# Side-chain choices for a minibinder against a streptococcal acetyltransferase

How can a small helical protein cover a surface where acidic side chains lie right beside greasy ones? Covering nonpolar groups tends to help, but pulling water away from a charge is costly unless a partner takes its place. This site on the [ribosomal protein bS18]-alanine N-acetyltransferase of Streptococcus poses that problem to a 72-residue minibinder.

Target sequence: MIEVEEYRGQEELAPALYEILADVYTTSPWTVEQMERDLVQPETVYYLAKQGGDILGFLAVQQLADELEILQIAVKKDAQGQGIAGSLLDCIKSFAGSVFLEVRASNQRAKGLYERYGFEEIGRRKGYYHGPVEDAIVMKREKDER

Starting binder: GGRMPEFDSAELALRFLKKLAREMQRNGIVENPEEMVALLLYLYKLIESDPEAAQAEIEEYAREFYEILRRQ

The two are predicted to dock like this:
């Protein structure tokens, strides 16, 4: 049973999230120390997907003004394909403002997921990513005017 | 590639500046994260009232932050 909860500082989180990033990427994009600093950034919220006390994935977002930005979403490889990323995105589906993200142009799986969650491509940044060099697709979910 | 991107709008420029600010925070370069948030919120408000002025200010900050990170 997969449960998703907001992190509220109840435990040391940085090493566990680092392990997820190291699992997902060939080389973790952040060190443990960088993760620690990101966890305490103002206006930043982390959501955790858990099973039996194990953290299988997370979503980091930052809200400034009436906009929300997805900073990171990651799910351990052996837990992928179980709808966990979708469950994490469900945590922000009721946010009324605009939501933004960037994704590598080649990442069709992630782009498809975001499109199912109401995101649309609004721009492209040439050579934005490195290691390897690649364009970023900027995606936006429009604010809810209902 | 070390060149700073060109921006089509103040909104996209601000998104890039936010990314640089978060990277600086992760690298321990930002001593007062609350002051960084205050700057970003000021720029959000400026976009609403004067988007051309906002874009110019955002690009100036982005150049400064980009140079700081490049020296890392």
């Amino acid at each position: 049973m997969i449960e998703v909860e907001e992190y509220r500082g109840q435990e040391e989180l940085a090493p566990a999230l680092y392990e997820i990033l190291a699992d997902v990427y060939t080389t973790s994009p952040w060190t443990v120390e960088q993760m620690e600093r990101d966890l305490v950034q103002p206006e930043t919220v982390y959501y955790l997907a858990k099973q039996g006390g194990d953290i299988l994935g997370f979503l980091a977002v930052q809200q400034l003004a009436d906009e929300l930005e997805i900073l990171q979403i990651a799910v351990k490889k052996d837990a992928q394909g179980q709808g966990i990323a979708g469950s994490l995105l469900d945590c922000i589906k009721s946010f009324a403002g605009s939501v933004f993200l960037e994704v590598r142009a080649s990442n069709q799986r992630a782009k498809g997921l975001y499109e199912r969650y109401g995101f649309e491509e609004i721009g492209r940044r040439k050579g934005y990513y490195h290691g390897p060099v690649e364009d970023a697709i900027v995606m936006k979910r429009e604010k809810d005017e209902r | 590639g070390g060149r700073m991107p060109e921006f089509d709008s103040a909104e996209l420029a601000l998104r890039f500046l936010k990314k640089l600010a978060r990277e600086m925070q992760r690298n321990g370069i930002v001593e007062n994260p609350e002051e960084m948030v205050a700057l970003l919120l000021y720029l959000y408000k400026l976009i609403e009232s004067d988007p051309e002025a906002a874009q110019a200010e955002i690009e100036e900050y982005a150049r400064e932050f980009y140079e700081i990170l490049r020296r890392q």

All structures and outcomes here come from computation, and none is a measurement. Each design makes one edit to the reference, meaning the best design so far, which at first is the starting binder. Target residues are marked as such, and all others belong to the binder.

## Helix 2 and the loop before it

What happens with P33V, which replaces a helix 2 proline resting against target Pro42?

Result: Predicted affinity is lower. Val33 lies against target Leu64 instead, and Val37 also loses touch with target Pro42. The rigid proline may help set the position of this end of the helix.

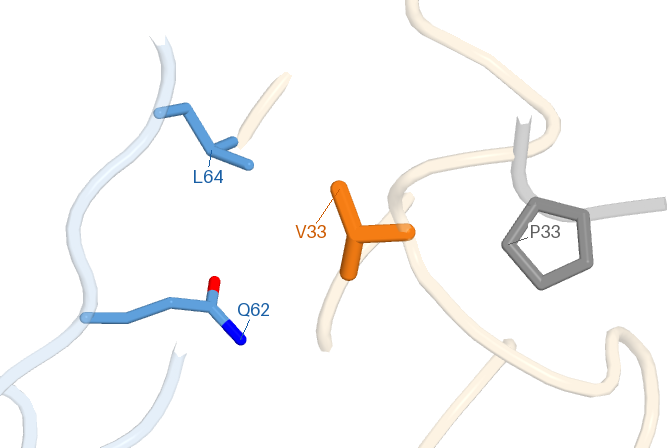
P33V near target Gln62 and Leu64, with the old binder laid onto the new pose; close-ups show the old side chain in gray, the new one in orange and target residues in blue. Here and below, any dashes link polar atoms that lie close in one sampled model; the discussion ignores those that don't recur across predictions.

Leu40 in helix 2 touches target Leu64. What does L40F do?

Result: The modelled interface is about as good as before, and the reference stands. Phe40 meets the same leucine, suggesting that either nonpolar side chain can cover it.

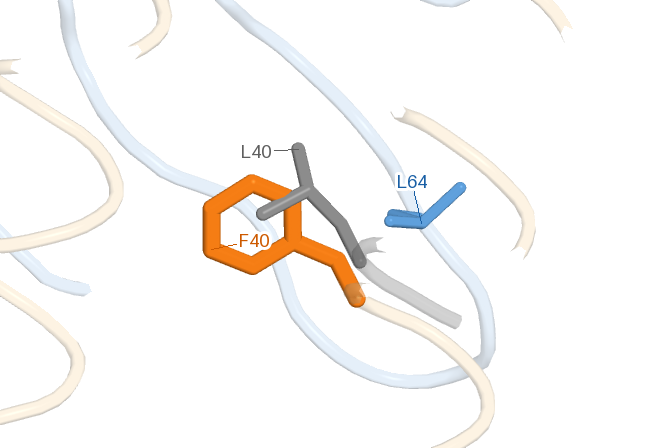
L40F beside target Leu64.

How does G28H fare, in the loop where Gly28 only grazes target Arg37?

Result: The edit is computed to be strongly unfavorable, and the binder can no longer be placed reliably. Glycine may permit a turn that histidine strains, though there are no trustworthy contacts to check this against.

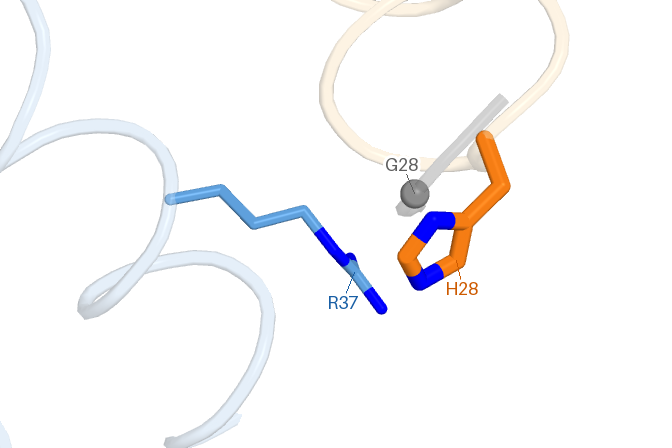
G28H near target Arg37.

Ile47 in helix 2 has no consistent partner on the target. What follows from I47R?

Result: The modelled interface improves, and this design becomes the reference. Arg47 forms a salt bridge with target Glu67, while Leu12 gains contact with target Ile122, Gly123 and Val138. A long, positive side chain probably suits an acid that isoleucine cannot pair with.

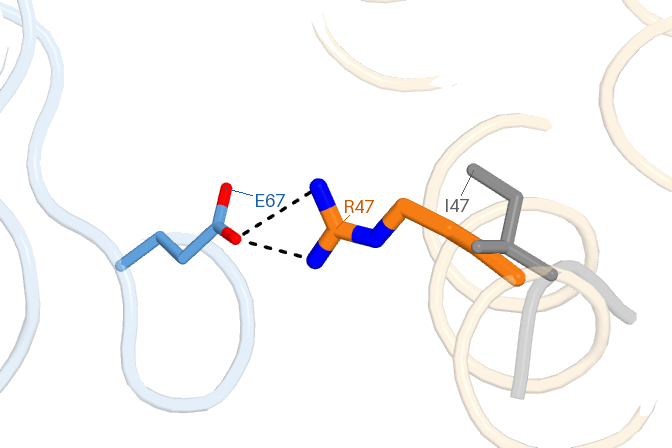
I47R with target Glu67.

## Both helices and the target's strands

What about A13W, which puts a large ring at a helix 1 position with no lasting target contact?

Result: Predicted affinity is much lower. Trp13 finds no steady partner either, and Arg22 switches its salt bridge from target Asp38 to Glu69. The bulk may disturb how the helix sits, but the contacts give no direct explanation.

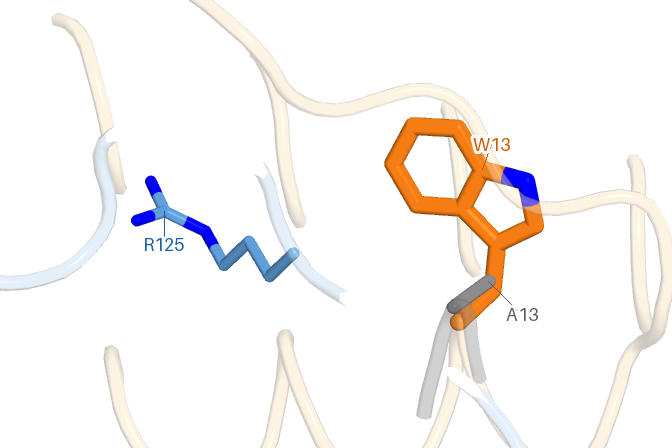
A13W near target Arg125.

Arg15 in helix 1 pairs with target Glu67 and Glu69 and leans on target Phe100. How does R15K compare?

Result: The edit is predicted to impair binding. Lys15 pairs with target Glu69 and Glu102 and touches target Phe100 and Val138, while Leu12 loses some of its packing. Salt bridges alone apparently do not decide what suits this position.

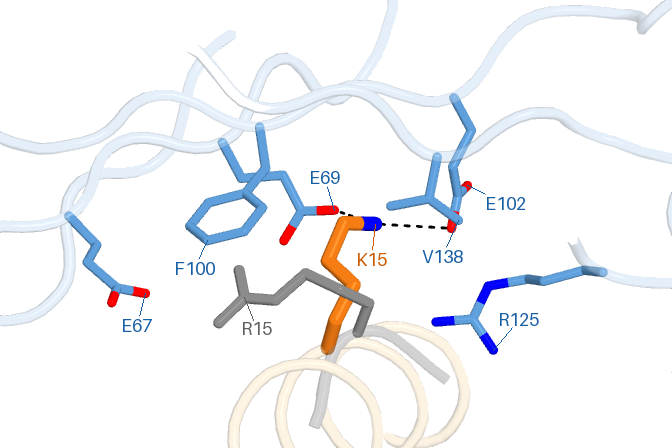
R15K among target Glu67, Glu69, Phe100, Glu102 and Val138.

Leu12 in helix 1 covers target Ile122, Gly123 and Val138 and has a backbone hydrogen bond to target Arg125. What does L12V change?

Result: The modelled interface deteriorates. Val12 keeps the hydrogen bond but loses the packing, probably because it is too short to reach that patch.

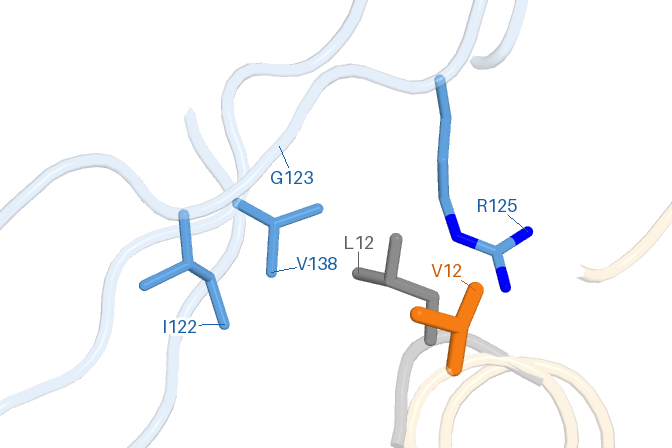
L12V with target Ile122, Gly123, Arg125 and Val138.

What if L40R puts a charge where Leu40 meets target Leu64?

Result: This is predicted to destabilize the complex severely. Arg40 still touches that leucine and hydrogen-bonds to target Gln62, but Lys18 and Arg22 both change acidic partners. Since phenylalanine is tolerated here, the likely cost is a partly buried charge.

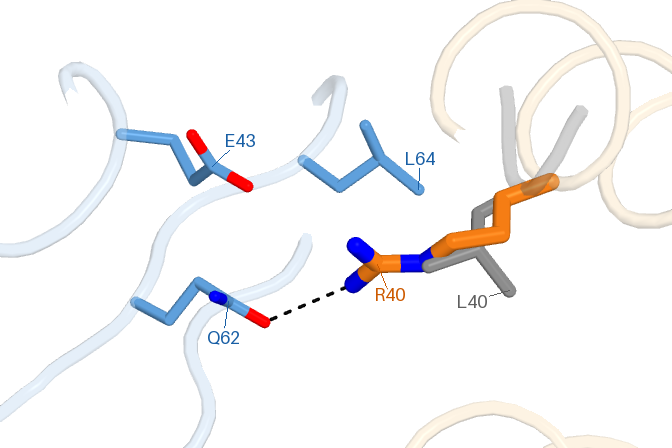
L40R with target Glu43, Gln62 and Leu64.

Glu11 in helix 1 touches target Phe100 and pairs with target Lys140, yet lies near the like charge of target Glu67. What comes of reversing its charge with E11R?

Result: Predicted affinity is far lower, and the model settles on no dependable arrangement of the complex. Pairing with the target lysine may matter more than relieving the repulsion between acids.

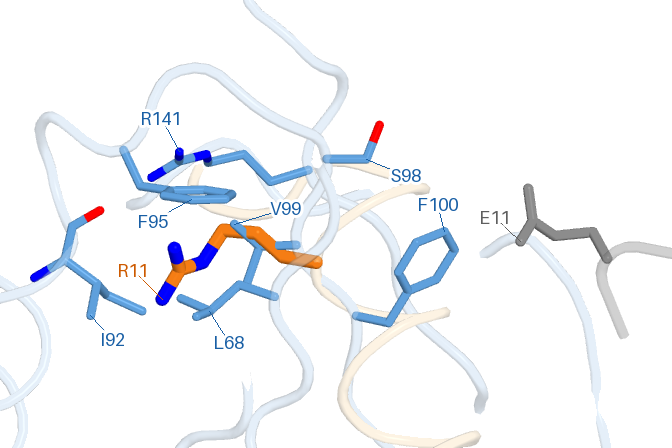
E11R laid onto the earlier design's pose, with target residues including Leu68, Phe95, Phe100 and Arg141.

## The end of helix 1 and the acids along the site

Does M24L matter, late in helix 1, where Met24 makes no steady contact with the target?

Result: Predicted affinity is essentially unchanged, so the reference is kept. Leu24 also lacks a target partner, which may explain the tolerance, although Arg26 loses its packing against target Asp38.

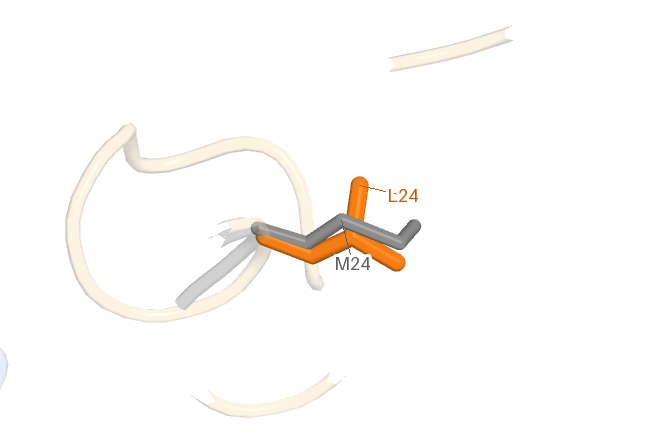
M24L, with no target residue close enough to draw.

Next door, Gln25 touches target Gln41 and hydrogen-bonds to the backbone of target Arg37. What is the effect of Q25I?

Result: The edit is computed to be favorable and joins I47R in the reference. Ile25 gives up the hydrogen bond but stays against target Gln41, to which Arg22 now hydrogen-bonds. Lys18 also regains contact with target Leu64. Nonpolar packing here may seat the helix better for its neighbors.

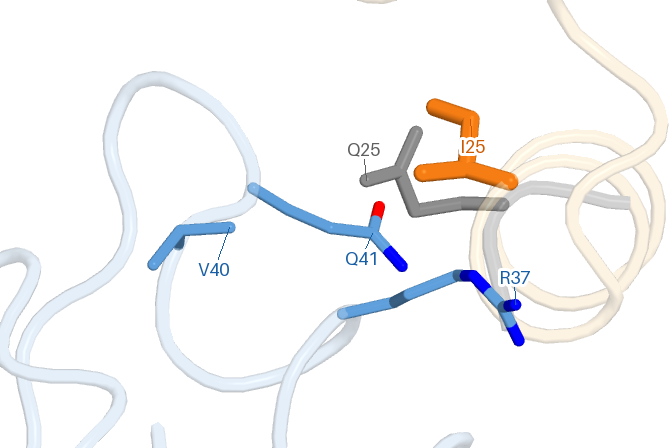
Q25I with target Arg37, Val40 and Gln41.

How does R47Y fare, exchanging the helix 2 arginine paired with target Glu67 for an aromatic residue?

Result: The modelled interface deteriorates sharply. Tyr47 holds no steady contact, and Lys18 shifts from target Glu69 to Glu67. As neither isoleucine nor tyrosine matches arginine, positive charge seems to be what position 47 contributes.

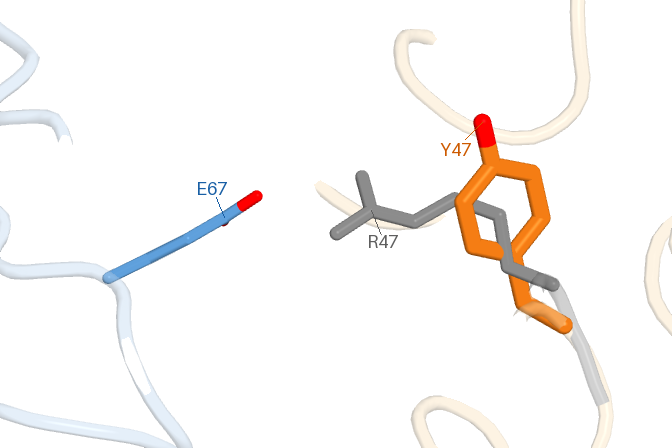
R47Y near target Glu67.

Arg22 in helix 1 now pairs with target Asp38, hydrogen-bonds to target Gln41, Thr44 and Gln62, and touches target Leu71. What does R22P do?

Result: It is predicted to impair binding greatly, leaving the binder's placement uncertain. Proline cannot make those side-chain bonds and, lacking a backbone amide hydrogen, probably distorts the helix too.

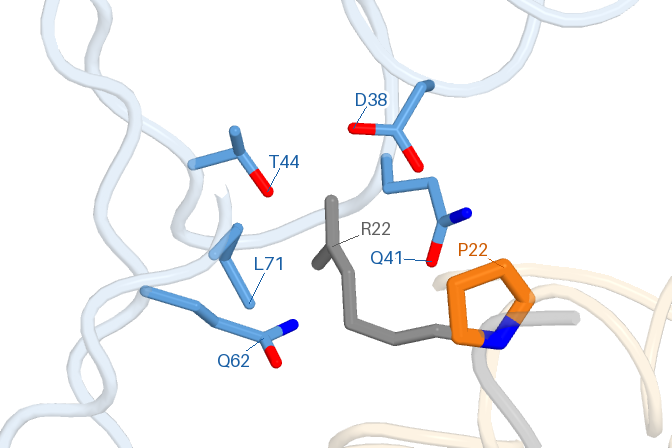
R22P laid onto the earlier design's pose, with target Asp38, Gln41, Thr44, Gln62 and Leu71.

## Around target Leu64, Glu69 and Phe100

Lys18 in helix 1 lies along target Leu64 and forms a salt bridge with target Glu69. What happens with K18Y?

Result: The edit is computed to be roughly neutral and is not carried forward. Tyr18 retains the leucine contact without the salt bridge, and Tyr44 gains a hydrogen bond to target Asp66. Charge appears dispensable here if the packing remains.

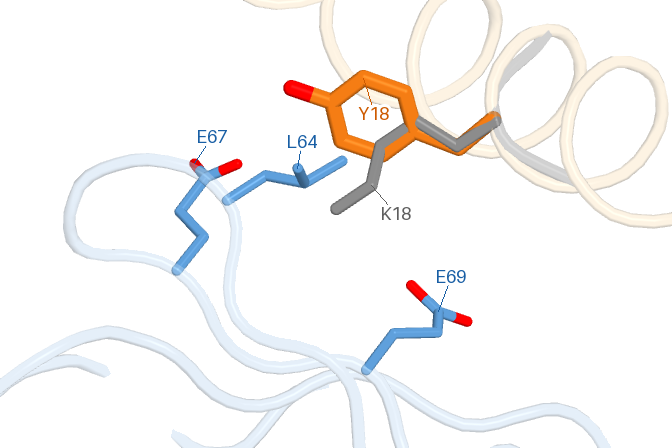
K18Y with target Leu64, Glu67 and Glu69.

And L41V, which shortens a helix 2 leucine that also rests on target Leu64?

Result: Predicted affinity is lower. Val41 still reaches the target leucine, but Tyr44 loses its hydrogen bond to target Glu67. Valine is smaller and less suited to helices, so it may shift this stretch of the binder.

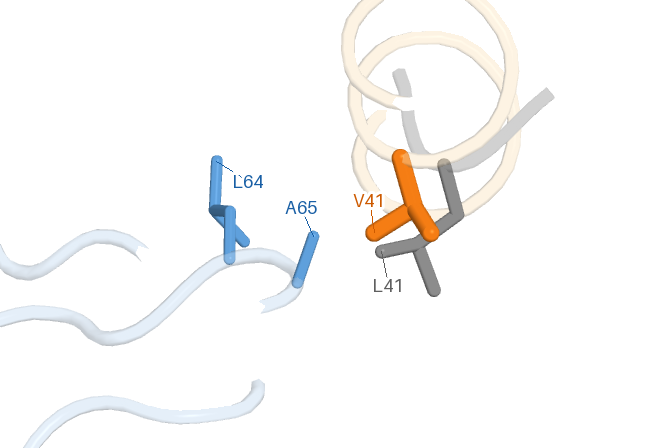
L41V beside target Leu64 and Ala65.

What does R15L bring, given that Arg15 bridges to target Glu67 and Glu69 and touches target Phe100?

Result: The edit is predicted to stabilize the complex, and the reference now includes it. Leu15 keeps only the phenylalanine contact. Arg22 moves its salt bridge from target Asp38 to Glu69, and Ile25 reaches target Pro42. Leucine may cover the ring without the cost of dehydrating arginine or lysine, while other binder residues attend to the acids.

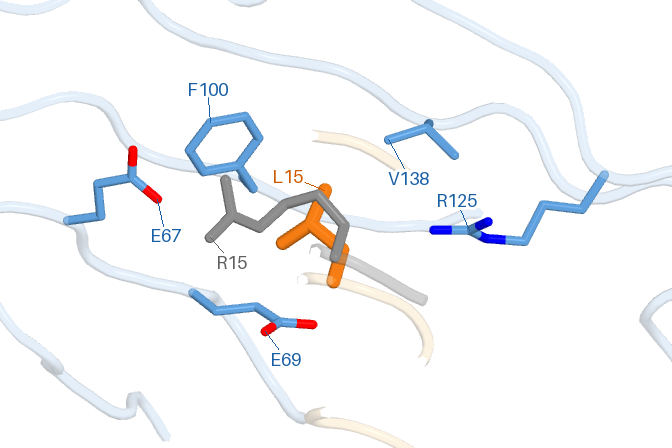
R15L among target Glu67, Glu69, Phe100, Arg125 and Val138.

In this reference, Arg22 pairs with target Glu69 and contacts target Gln41, Gln62 and Leu71. How does R22E compare?

Result: The reversal is computed to be highly unfavorable. Glu22 still touches target Leu71 but brings a negative charge close to target Glu69. Repulsion and lost hydrogen bonds probably outweigh the new salt bridges from Lys19 to target Glu69 and Glu102.

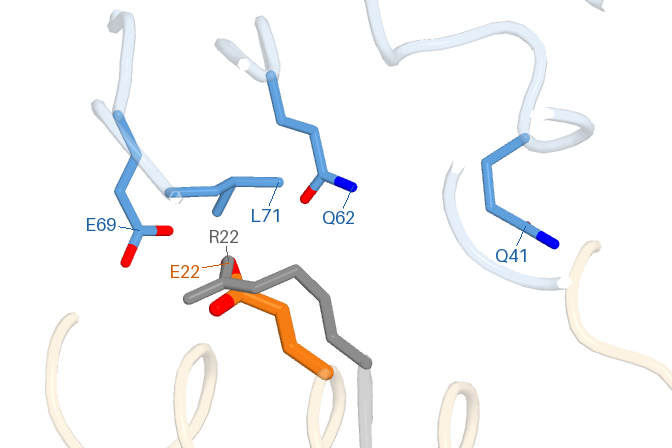
R22E with target Gln41, Gln62, Glu69 and Leu71.

What if K18S puts a small polar residue in place of the lysine contacting target Leu64 and Glu69?

Result: The modelled interface deteriorates. Ser18 hardly reaches either partner, and Tyr44 loses its packing on target Leu64 and its hydrogen bond to target Glu67. Taken with K18Y, this suggests that position 18 needs enough length to pack.

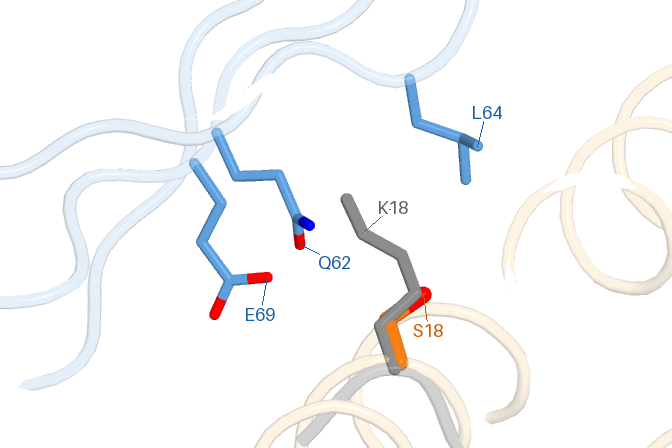
K18S near target Gln62, Leu64 and Glu69.

Tyr42 in helix 2 has no persistent target contact. What comes of removing its hydroxyl with Y42F?

Result: The edit is predicted to impair binding. Phe42 likewise has no steady partner, but Arg22 loses contacts with target Gln41, and Ile25 with target Pro42. The effect seems indirect, and the contacts do not reveal its cause.

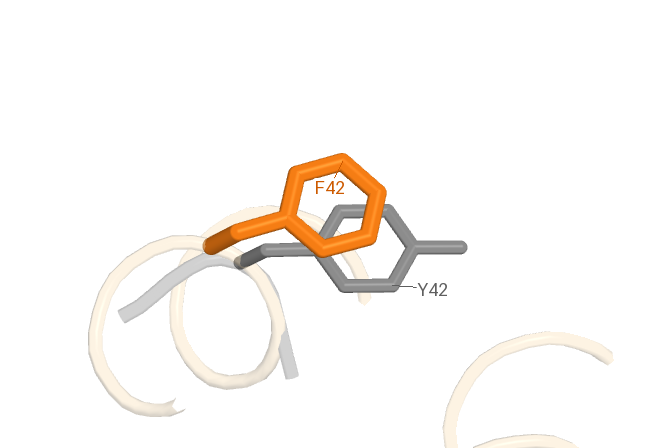
Y42F, with no target residue near enough to show.

## The whole interface

The best design overall carries R15L, Q25I and I47R. Its interface is modelled with confidence, and it is predicted to bind far better than the starting binder.

Final sequence: GGRMPEFDSAELALLFLKKLAREMIRNGIVENPEEMVALLLYLYKLRESDPEAAQAEIEEYAREFYEILRRQ

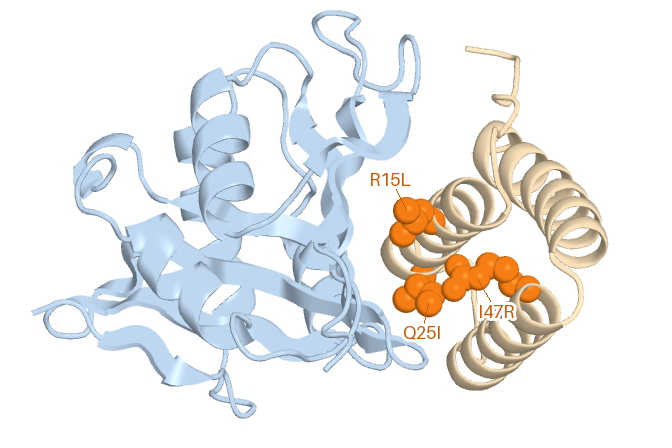
The final complex, with the target in pale blue, the binder in pale orange and the side chains changed by R15L, Q25I and I47R as orange spheres.

What does this target want from a binder? The predictions favor charges in particular places: Arg22 facing target Glu69, Arg47 facing target Glu67, and Glu11 facing target Lys140. Arg26 also pairs with target Asp38, and Tyr44 hydrogen-bonds to target Glu67, although no edit tests either position.

Around those charges, the predictions favor nonpolar packing with sufficient reach. Leu12 covers target Ile122 and Val138, Leu15 meets target Phe100, and Ile25 lies against target Gln41 and Pro42. Target Leu64 is best served by leucine or phenylalanine at binder position 40, leucine at 41, and a long side chain such as lysine or tyrosine at 18.

The predictions argue against reversing the charge at 11 or 22, removing it at 47, adding one at 40, or shortening the side chains at 12, 18 and 41. They also disfavor proline at 22 and tryptophan at 13. Gly28, Pro33 and Tyr42 are best retained, since even residues with little or no target contact can matter to the modelled complex.